# Designing a minibinder against a DotI/IcmL family protein

The target is a DotI/IcmL family type IV secretion protein from Enterobacteriaceae.

Target sequence: TFGSMTLSEAFNLDFVHYRKQITTLAPRFSEAGFAGYVNALQASNILDTIKKEKFNLTTTIGAGTLVNQGQMENGIWFWKFQYPVRMRLVGQTSTRPEQAFIFEITVRRVDPRIKPGGMEISQMVSRNAASGT

Starting binder sequence: SPISERNKLLEKAIRALYRIREILKAQGEAIKSLVQLIIRILKKVPDKEKLLKMFKMLVTVLFGDNEKVKEILKEFD

The predicted pose of the binder on its target:
């Protein structure tokens, strides 16, 4: 639910406030996780569409699957999840077709005195959800 | 030395990020926070080539719609 909540907020961006939305989310990520998030935005060309064409990004996050867990060499506990994600760009007069993705995120524990909630995303990668076409 | 060249690039990138902050400061405190986050990310990248790629990616995606920022990016070609 930390992962699905963060994904939902990360990919529900409006064209007026997207920089503030991204800034507010930044503490939910490690530095590497944030770089992965920005890379995912670049790879999908989402931010250009939001900025230049005044679209809002709306996203539905499906049920996550735990695909790995353990302790890192430094003892920090981590979980790796896959989430089906469906995104749609919604404009004032038009709506683009929905696109489906698979997001893989790594969540790791962090000292809750440093970050409330005690967790952060340390890795985020995405791929198009290929239909079985 | 490879380390000295990486450190020179880092200092150049940090100065560019402060210029970007000033260009975009009317957009509020969010710009300052993003610039500081980018600096923290870049300080952890030990390789010059990876540092350059990371800098270009982060600035292009987050700020690359501004024409003055595009000019700053050209200084790194």
């Amino acid at each position: 639910t930390f992962g699905s909540m963060t994904l939902s907020e990360a990919f529900n961006l409006d064209f007026v406030h997207y920089r503030k939305q991204i800034t507010t989310l930044a503490p939910r990520f490690s530095e590497a996780g944030f770089a992965g998030y920005v890379n995912a935005l670049q790879a999908s060309n989402i931010l250009d569409t939001i900025k230049k064409e005044k679209f809002n990004l709306t996203t539905t996050i499906g049920a996550g699957t735990l695909v790995n867990q353990g302790q890192m060499e430094n003892g920090i506990w981590f979980w790796k999840f896959q989430y089906p994600v469906r995104m749609r760009l919604v404009g004032q007069t038009s709506t683009r077709p929905e696109q489906a993705f698979i997001f893989e995120i790594t969540v790791r524990r962090v000292d809750p005195r440093i970050k409330p909630g005690g967790m952060e995303i340390s890795q985020m990668v995405s791929r198009n959800a290929a239909s079985g076409t | 030395s490879p380390i000295s060249e990486r450190n020179k690039l880092l200092e150049k990138a940090i100065r560019a990020l402060y210029r970007i902050r000033e260009i975009l400061k009317a957009q509020g405190e969010a710009i300052k926070s993003l610039v500081q986050l980018i600096i923290r990310i870049l300080k952890k990248v030990p390789d010059k080539e990876k540092l350059l790629k990371m800098f270009k990616m982060l600035v292009t995606v987050l700020f690359g719609d501004n024409e003055k920022v595009k000019e700053i990016l050209k200084e790194f070609d």

Every structure and binding outcome here is a computational prediction, and none has been measured.

## Design 1

With the starting binder as the template, what follows from mutating Gln27 to Ser, Ile31 to Asn and Met54 to Ala?

Computed binding is about the same, so the template stays. The binder gives up Gln27's hydrogen bond to target Arg19 and Met54's contact with target Ala35. In return, Asn31 hydrogen-bonds to target Thr23, and binder Glu29 forms a salt bridge with Arg19. The gains may offset the losses.

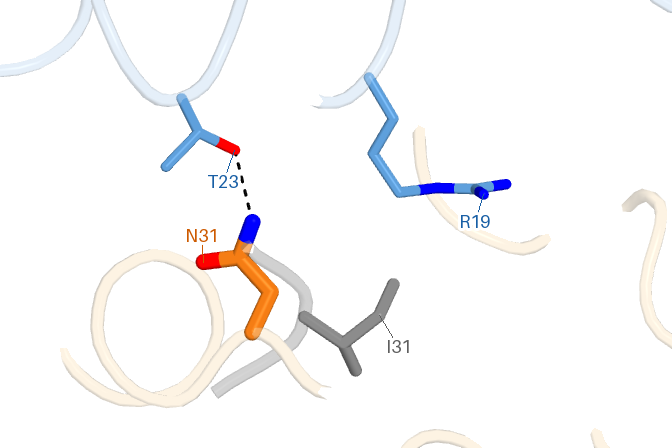
Ile31 to Asn near target Arg19 and Thr23, with the old side chain gray, the new one orange and target residues blue. Dashes in these pictures mark polar contacts in a single prediction; the discussion ignores those that don't recur across predictions.

## Design 2

How does the binder fare with Ile41 to Ala, Phe63 to His and Asp65 to Lys?

Predicted affinity is far lower, and the mutations are dropped. In the template, Ile41 rests against target Glu31, Phe63 grazes target Arg19, and Asp65 forms salt bridges with target Arg19 and Lys51. A lysine facing those positive charges could be repelled, but the design has no reliable pose and the other mutations may contribute.

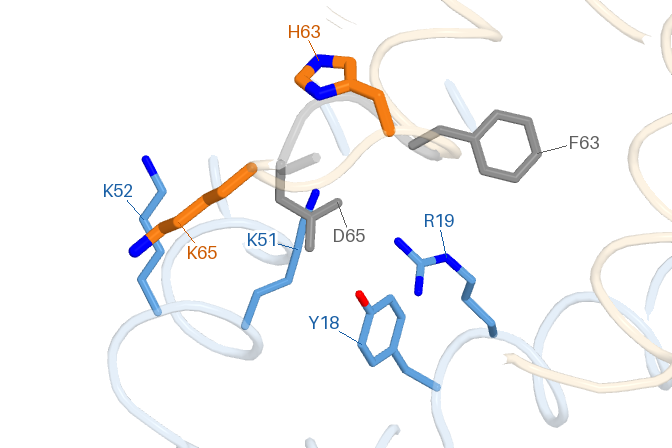
Asp65 to Lys and Phe63 to His, laid onto the template's pose near target Tyr18, Arg19, Lys51 and Lys52.

## Design 3

What does mutating binder Ala26 to Lys do?

The design ranks about level with the template, which is kept. Neither side chain at this helix 1 position makes lasting contact with the target, which probably explains the tolerance.

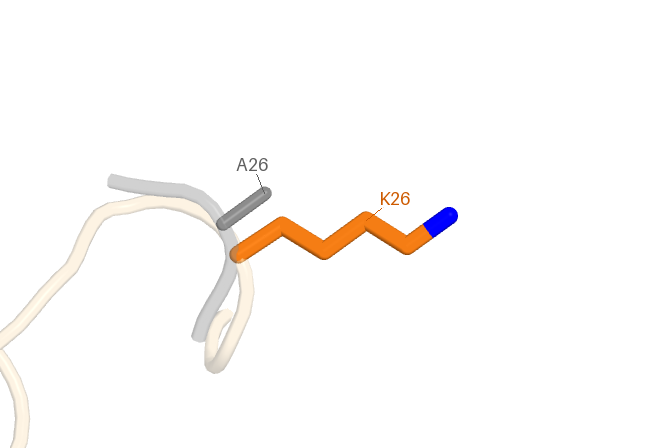
Ala26 to Lys, with no target residue close enough to draw.

## Design 4

Where does a binder with Ile41 to Ser, Met57 to Trp and Gly64 to Trp rank?

It ranks lower and is set aside. Met57 lies against target Val38 and Asn39, whereas the bulkier Trp57 reaches target Val38, Leu41, Gln42 and Leu47. Ser41 hydrogen-bonds to the backbone of target Glu31, and Trp64 finds no steady partner. The binder shifts, breaking the salt bridges from its Arg40 and Lys44 to Glu31 and the hydrogen bond from its Gln27 to target Arg19. Those losses may outweigh the added packing.

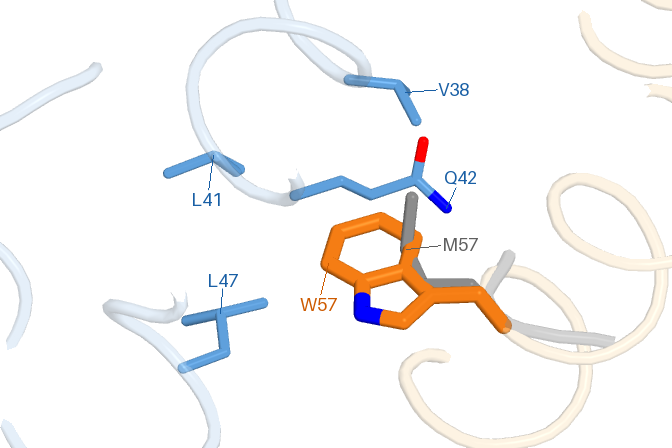
Met57 to Trp beside target Val38, Leu41, Gln42 and Leu47, with the old binder laid onto the new pose.

## Design 5

What happens with Met57 to Ser alone, in binder helix 3?

Computed binding goes down, so Met57 stays. Serine is probably too short and polar to replace methionine against target Val38 and Asn39, although the design cannot be placed on the target with confidence.

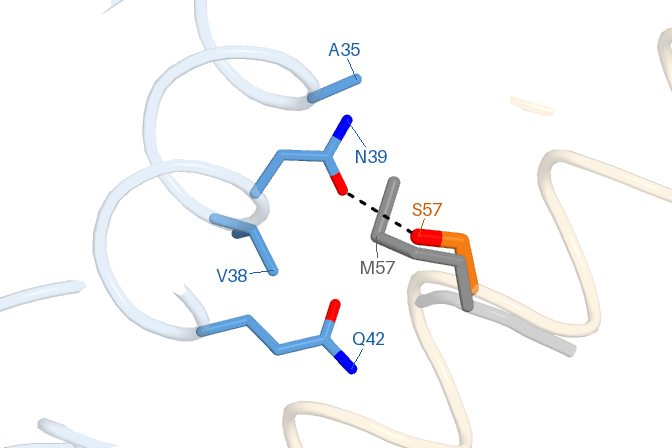
Met57 to Ser near target Ala35, Val38, Asn39 and Gln42.

## Design 6

How does Lys68 to Glu, in binder helix 4, affect the prediction?

Predicted affinity is essentially unchanged, and the template stands. Neither residue engages the target steadily, so the charge reversal appears to have no pairing to disturb.

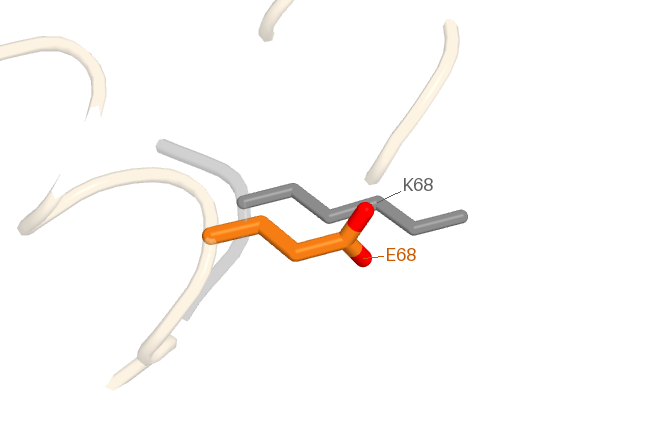
Lys68 to Glu, with no target residue near enough to show.

## Design 7

What comes of Ser33 to Asn, in binder helix 2?

The design scores alongside the template and is not adopted. Ser33 only brushes target Thr23, and Asn33 has no stable contact. Elsewhere, packing grows around target Glu31 and Gln42 while hydrogen bonds to target Arg19 and Lys51 disappear, perhaps an even exchange.

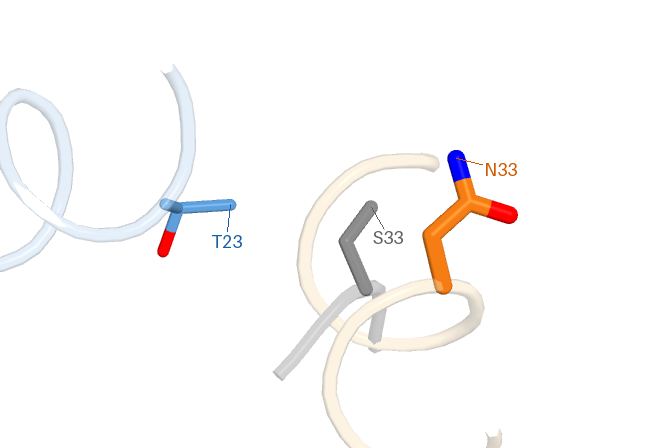
Ser33 to Asn near target Thr23.

## Design 8

What is the effect of Ile20 to Val together with Leu58 to Phe?

This is a better predicted binder, and it becomes the template. In binder helix 3, Leu58 touches target Val38, while Phe58 spans target Phe34, Ala35 and Val38. Binder Met57 also gains target Gln42, though Met54 leaves Ala35. The broad ring plausibly covers this nonpolar patch more fully. Binder position 20 has no steady target contact, making Phe58 the likelier cause, but neither mutation is tested alone.

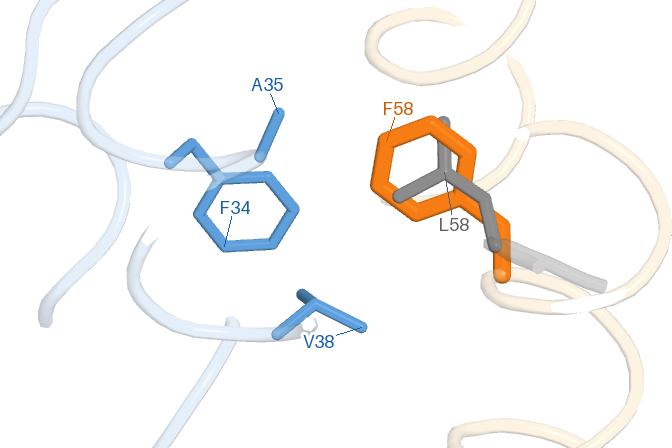
Leu58 to Phe beside target Phe34, Ala35 and Val38.

## Design 9

How does the template respond to Leu37 to Phe, in helix 2?

Computed binding goes down sharply, and Leu37 is retained. Phe37 keeps leucine's contact with target Phe34 and adds target Glu31, while binder Asp65 stops packing against target Lys51. These changes do not explain so large a fall, though the rigid ring may fit this site poorly.

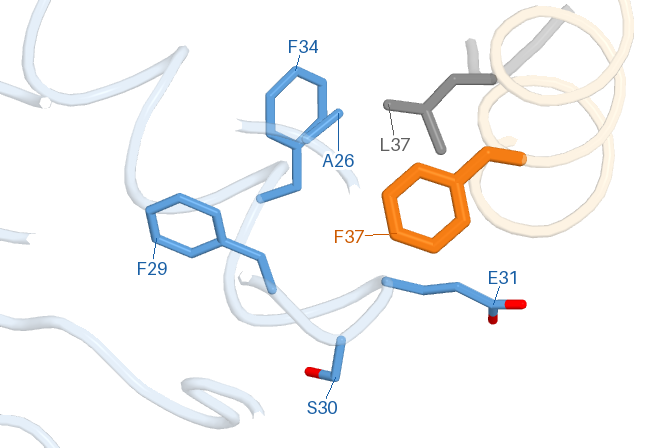
Leu37 to Phe among target Ala26, Phe29, Ser30, Glu31 and Phe34.

## Design 10

What do Leu34 to Tyr and Leu62 to Ile do together?

The design scores far below the template and is discarded. Binder Leu34 sits against target Thr23, while Leu62 contacts target Ile22 and makes a backbone hydrogen bond to target Arg19. A larger polar ring or an earlier branch in the side chain could spoil the fit, but no dependable pose is available to show how.

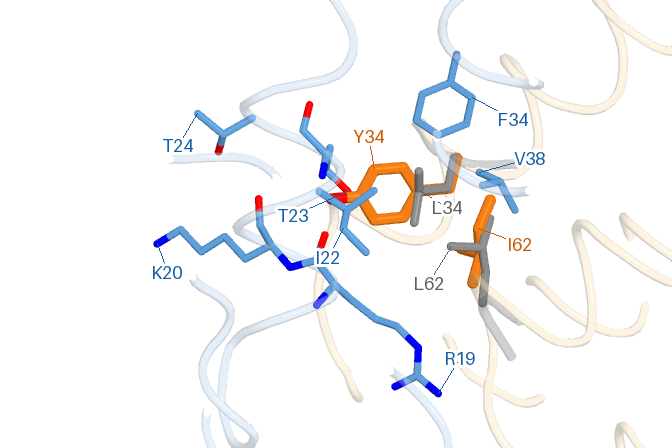
Leu62 to Ile and Leu34 to Tyr, laid onto the template's pose near target Arg19, Ile22, Thr23 and Phe34.

## Design 11

Where do Leu37 to Met, Ile41 to Val and Phe58 to Tyr leave the binder?

It ranks far lower, so the template holds. Met37 adds target Ala26 and Val41 still meets target Glu31, but Tyr58 loses target Ala35. The pose moves, separating binder Val61 from target Val38 and binder Met57 from target Asn39. Tyrosine's hydroxyl may be unwelcome on the nonpolar patch, although its effect is not isolated.

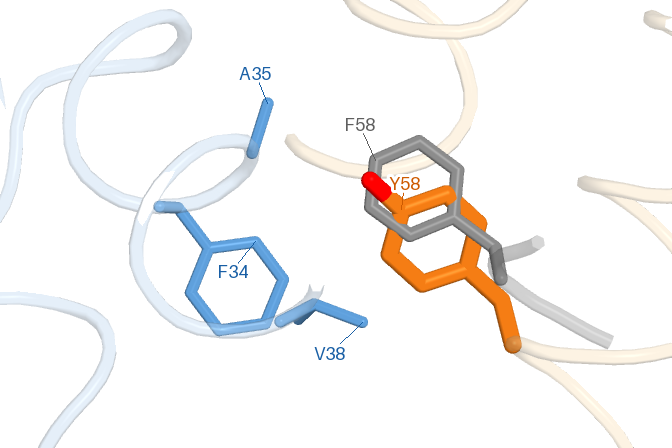
Phe58 to Tyr near target Phe34, Ala35 and Val38.

## Design 12

What if the mutations are Ala30 to Ser, Arg40 to Leu and Phe58 to Tyr?

Predicted affinity is much lower, and none is kept. Leu40 touches target Pro27 but cannot replace arginine's salt bridge to target Glu31. Ser30 loses alanine's contacts with target Arg19 and Lys20. In the displaced pose, Tyr58 meets target Ala26 and Phe34, leaving Ala35 and Val38. Both the lost charge pair and the added hydroxyl are plausible causes.

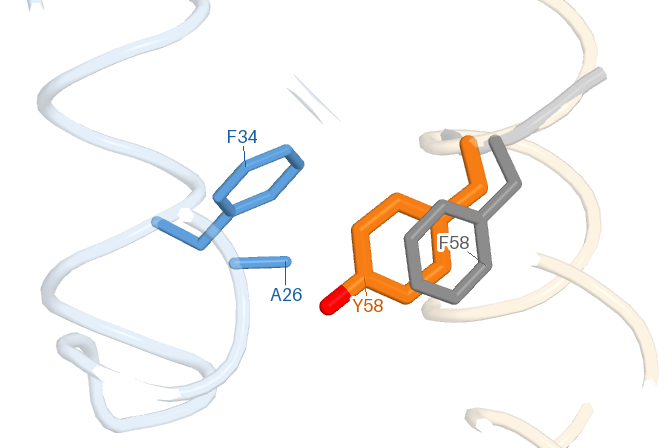
Phe58 to Tyr beside target Ala26 and Phe34, with the old binder laid onto the new pose.

## Design 13

How does a design with Ile41 to Val, Phe58 to Gln and Gly64 to Ala compare?

It is a far poorer predicted binder and goes no further. Glutamine removes the ring that covers target Phe34, Ala35 and Val38, a likely cost. The pose is uncertain, however, and changing binder Ile41 against target Glu31, or Gly64 near target Lys51, could also matter.

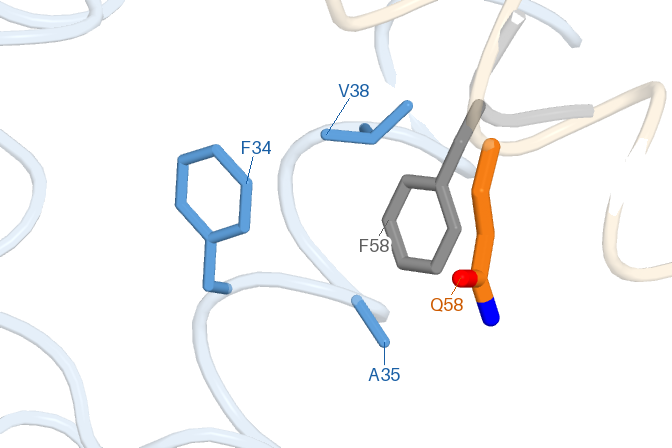
Phe58 to Gln, laid onto the template's pose near target Phe34, Ala35 and Val38.

## Design 14

What results from Gln27 to Glu, in binder helix 1?

Computed binding goes up, and this design is the new template. Glutamine's hydrogen bond to target Arg19 gives way to a salt bridge and packing against the same residue. The two side chains are nearly the same size, so the negative charge probably supplies the gain.

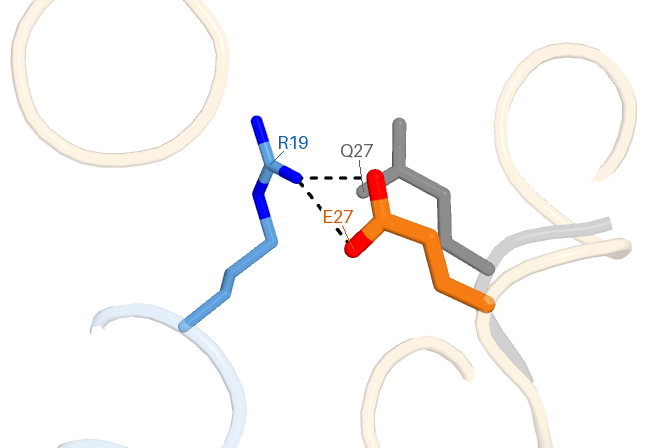
Gln27 to Glu beside target Arg19.

## Design 15

What is predicted for Ala26 to Lys, Ala30 to Glu and Lys32 to Ala?

The design ranks about equal, leaving the template in place. In the binder's loop, Ala30 touches target Thr23, and Glu30 extends to target Arg19 and Lys20 as well, without a salt bridge. Binder Ile31 gains packing against Arg19 as Glu27 loses it, so contacts seem mostly redistributed. Binder positions 26 and 32 have no steady target partner.

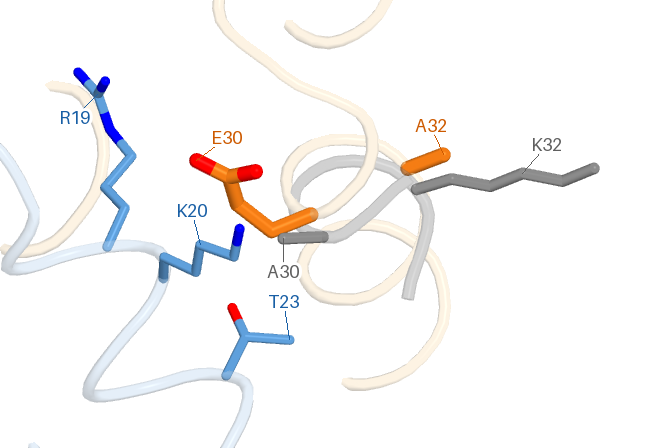
Ala30 to Glu and Lys32 to Ala, with target Arg19, Lys20 and Thr23.

## Design 16

How do Ala30 to Val and Phe63 to Tyr affect the binder?

Predicted affinity is far lower, and both are rejected. Val30 keeps only a trace of alanine's contact with target Thr23, while Tyr63 lies against target Arg19 as phenylalanine does. Packing is lost between binder Glu27 and Arg19, and between binder Leu62 and target Ile22. Either mutation might loosen this region, but the contacts only partly explain the size of the drop.

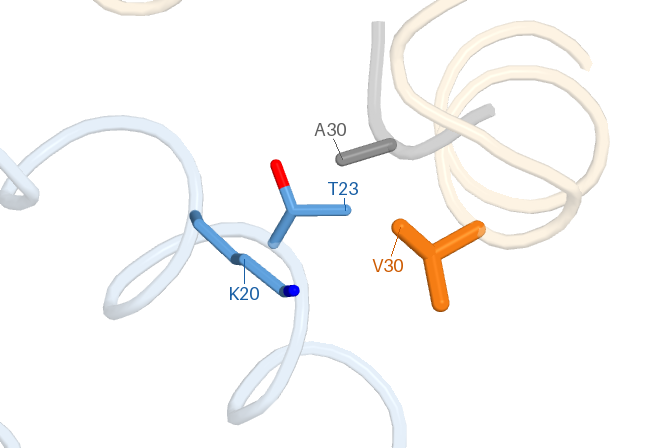
Ala30 to Val near target Lys20 and Thr23.

## Design 17

What happens with Arg21 to Glu, Ala26 to Lys and Ala30 to Glu?

The design scores above the template and replaces it. None of the new side chains contacts the target steadily, and Ala30's contact with target Thr23 is gone. Target Arg19 changes partners, leaving binder Glu27 for a salt bridge with Glu29 and packing against Leu24. A more negative binder surface may suit this arginine. Design 15 shares the mutations at 26 and 30, which points to Glu21, the retained Lys32, or both.

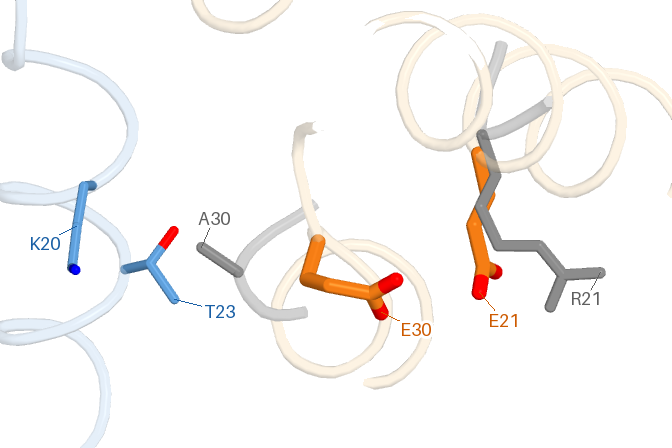
Ala30 to Glu and Arg21 to Glu, with target Lys20 and Thr23.

## Design 18

Where does a binder with Leu24 to Arg and Phe63 to Gln stand?

It ranks far lower, and the template is kept. Binder Leu24 and Phe63 both rest against target Arg19. Arg24 instead brings a like charge close to it, and Gln63 only skims target Arg19 and Lys51. The pose shifts, and binder Phe58 loses target Ala35. Repulsion and lost packing may both contribute.

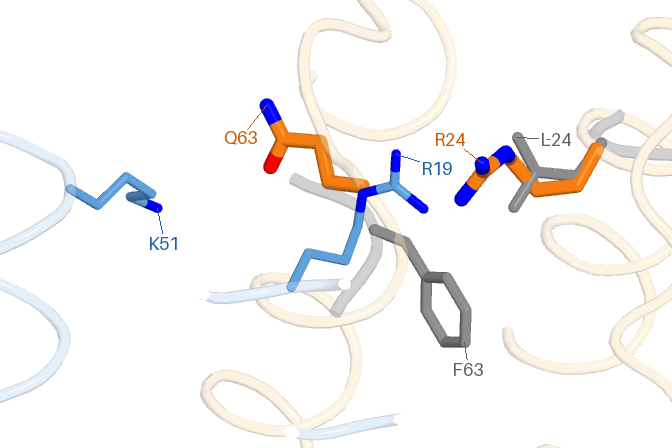
Phe63 to Gln and Leu24 to Arg near target Arg19 and Lys51, with the old binder laid onto the new pose.

## The final design and what the target favors

Design 17 is the best overall, a far better predicted binder than the start, with a confidently modelled interface. It carries Ile20 to Val, Arg21 to Glu, Ala26 to Lys, Gln27 to Glu, Ala30 to Glu and Leu58 to Phe.

Final sequence: SPISERNKLLEKAIRALYRVEEILKKEGEEIKSLVQLIIRILKKVPDKEKLLKMFKMFVTVLFGDNEKVKEILKEFD

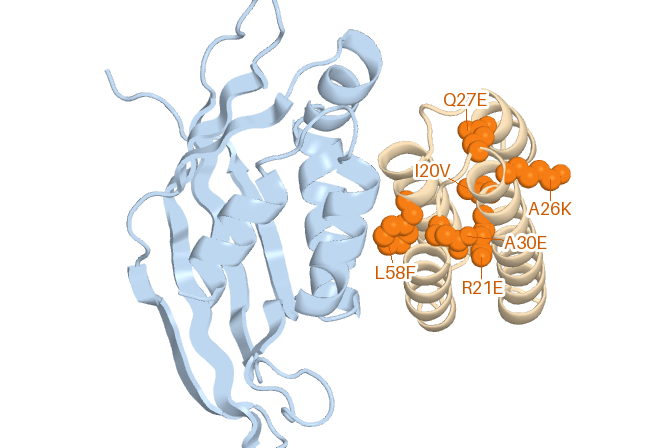
The final complex, with the target pale blue, the binder pale orange and side chains that differ from the start as orange spheres.

The predictions favor a nonpolar center over target Phe34, Ala35 and Val38, built from binder Leu34, Leu37, Met57, Phe58, Val61 and Leu62. Shape appears to matter, since phenylalanine suits position 58 but sharply lowers computed binding at 37.

Around that center, they favor complementary charges. Binder Arg40 and Lys44 pair with target Glu31, with binder Ile41 packed alongside. Target Arg19 is best served by acidic partners, binder Asp65 and either Glu27 or Glu29, and by nonpolar neighbors such as binder Leu24, Ile31 and Phe63.

The predictions argue against a small polar residue at binder position 57. With less certainty, because the mutations come in combinations, they also disfavor positive charges at 24 or 65, polar groups at 58 or 63, a smaller residue at 41, and losing the charge at 40.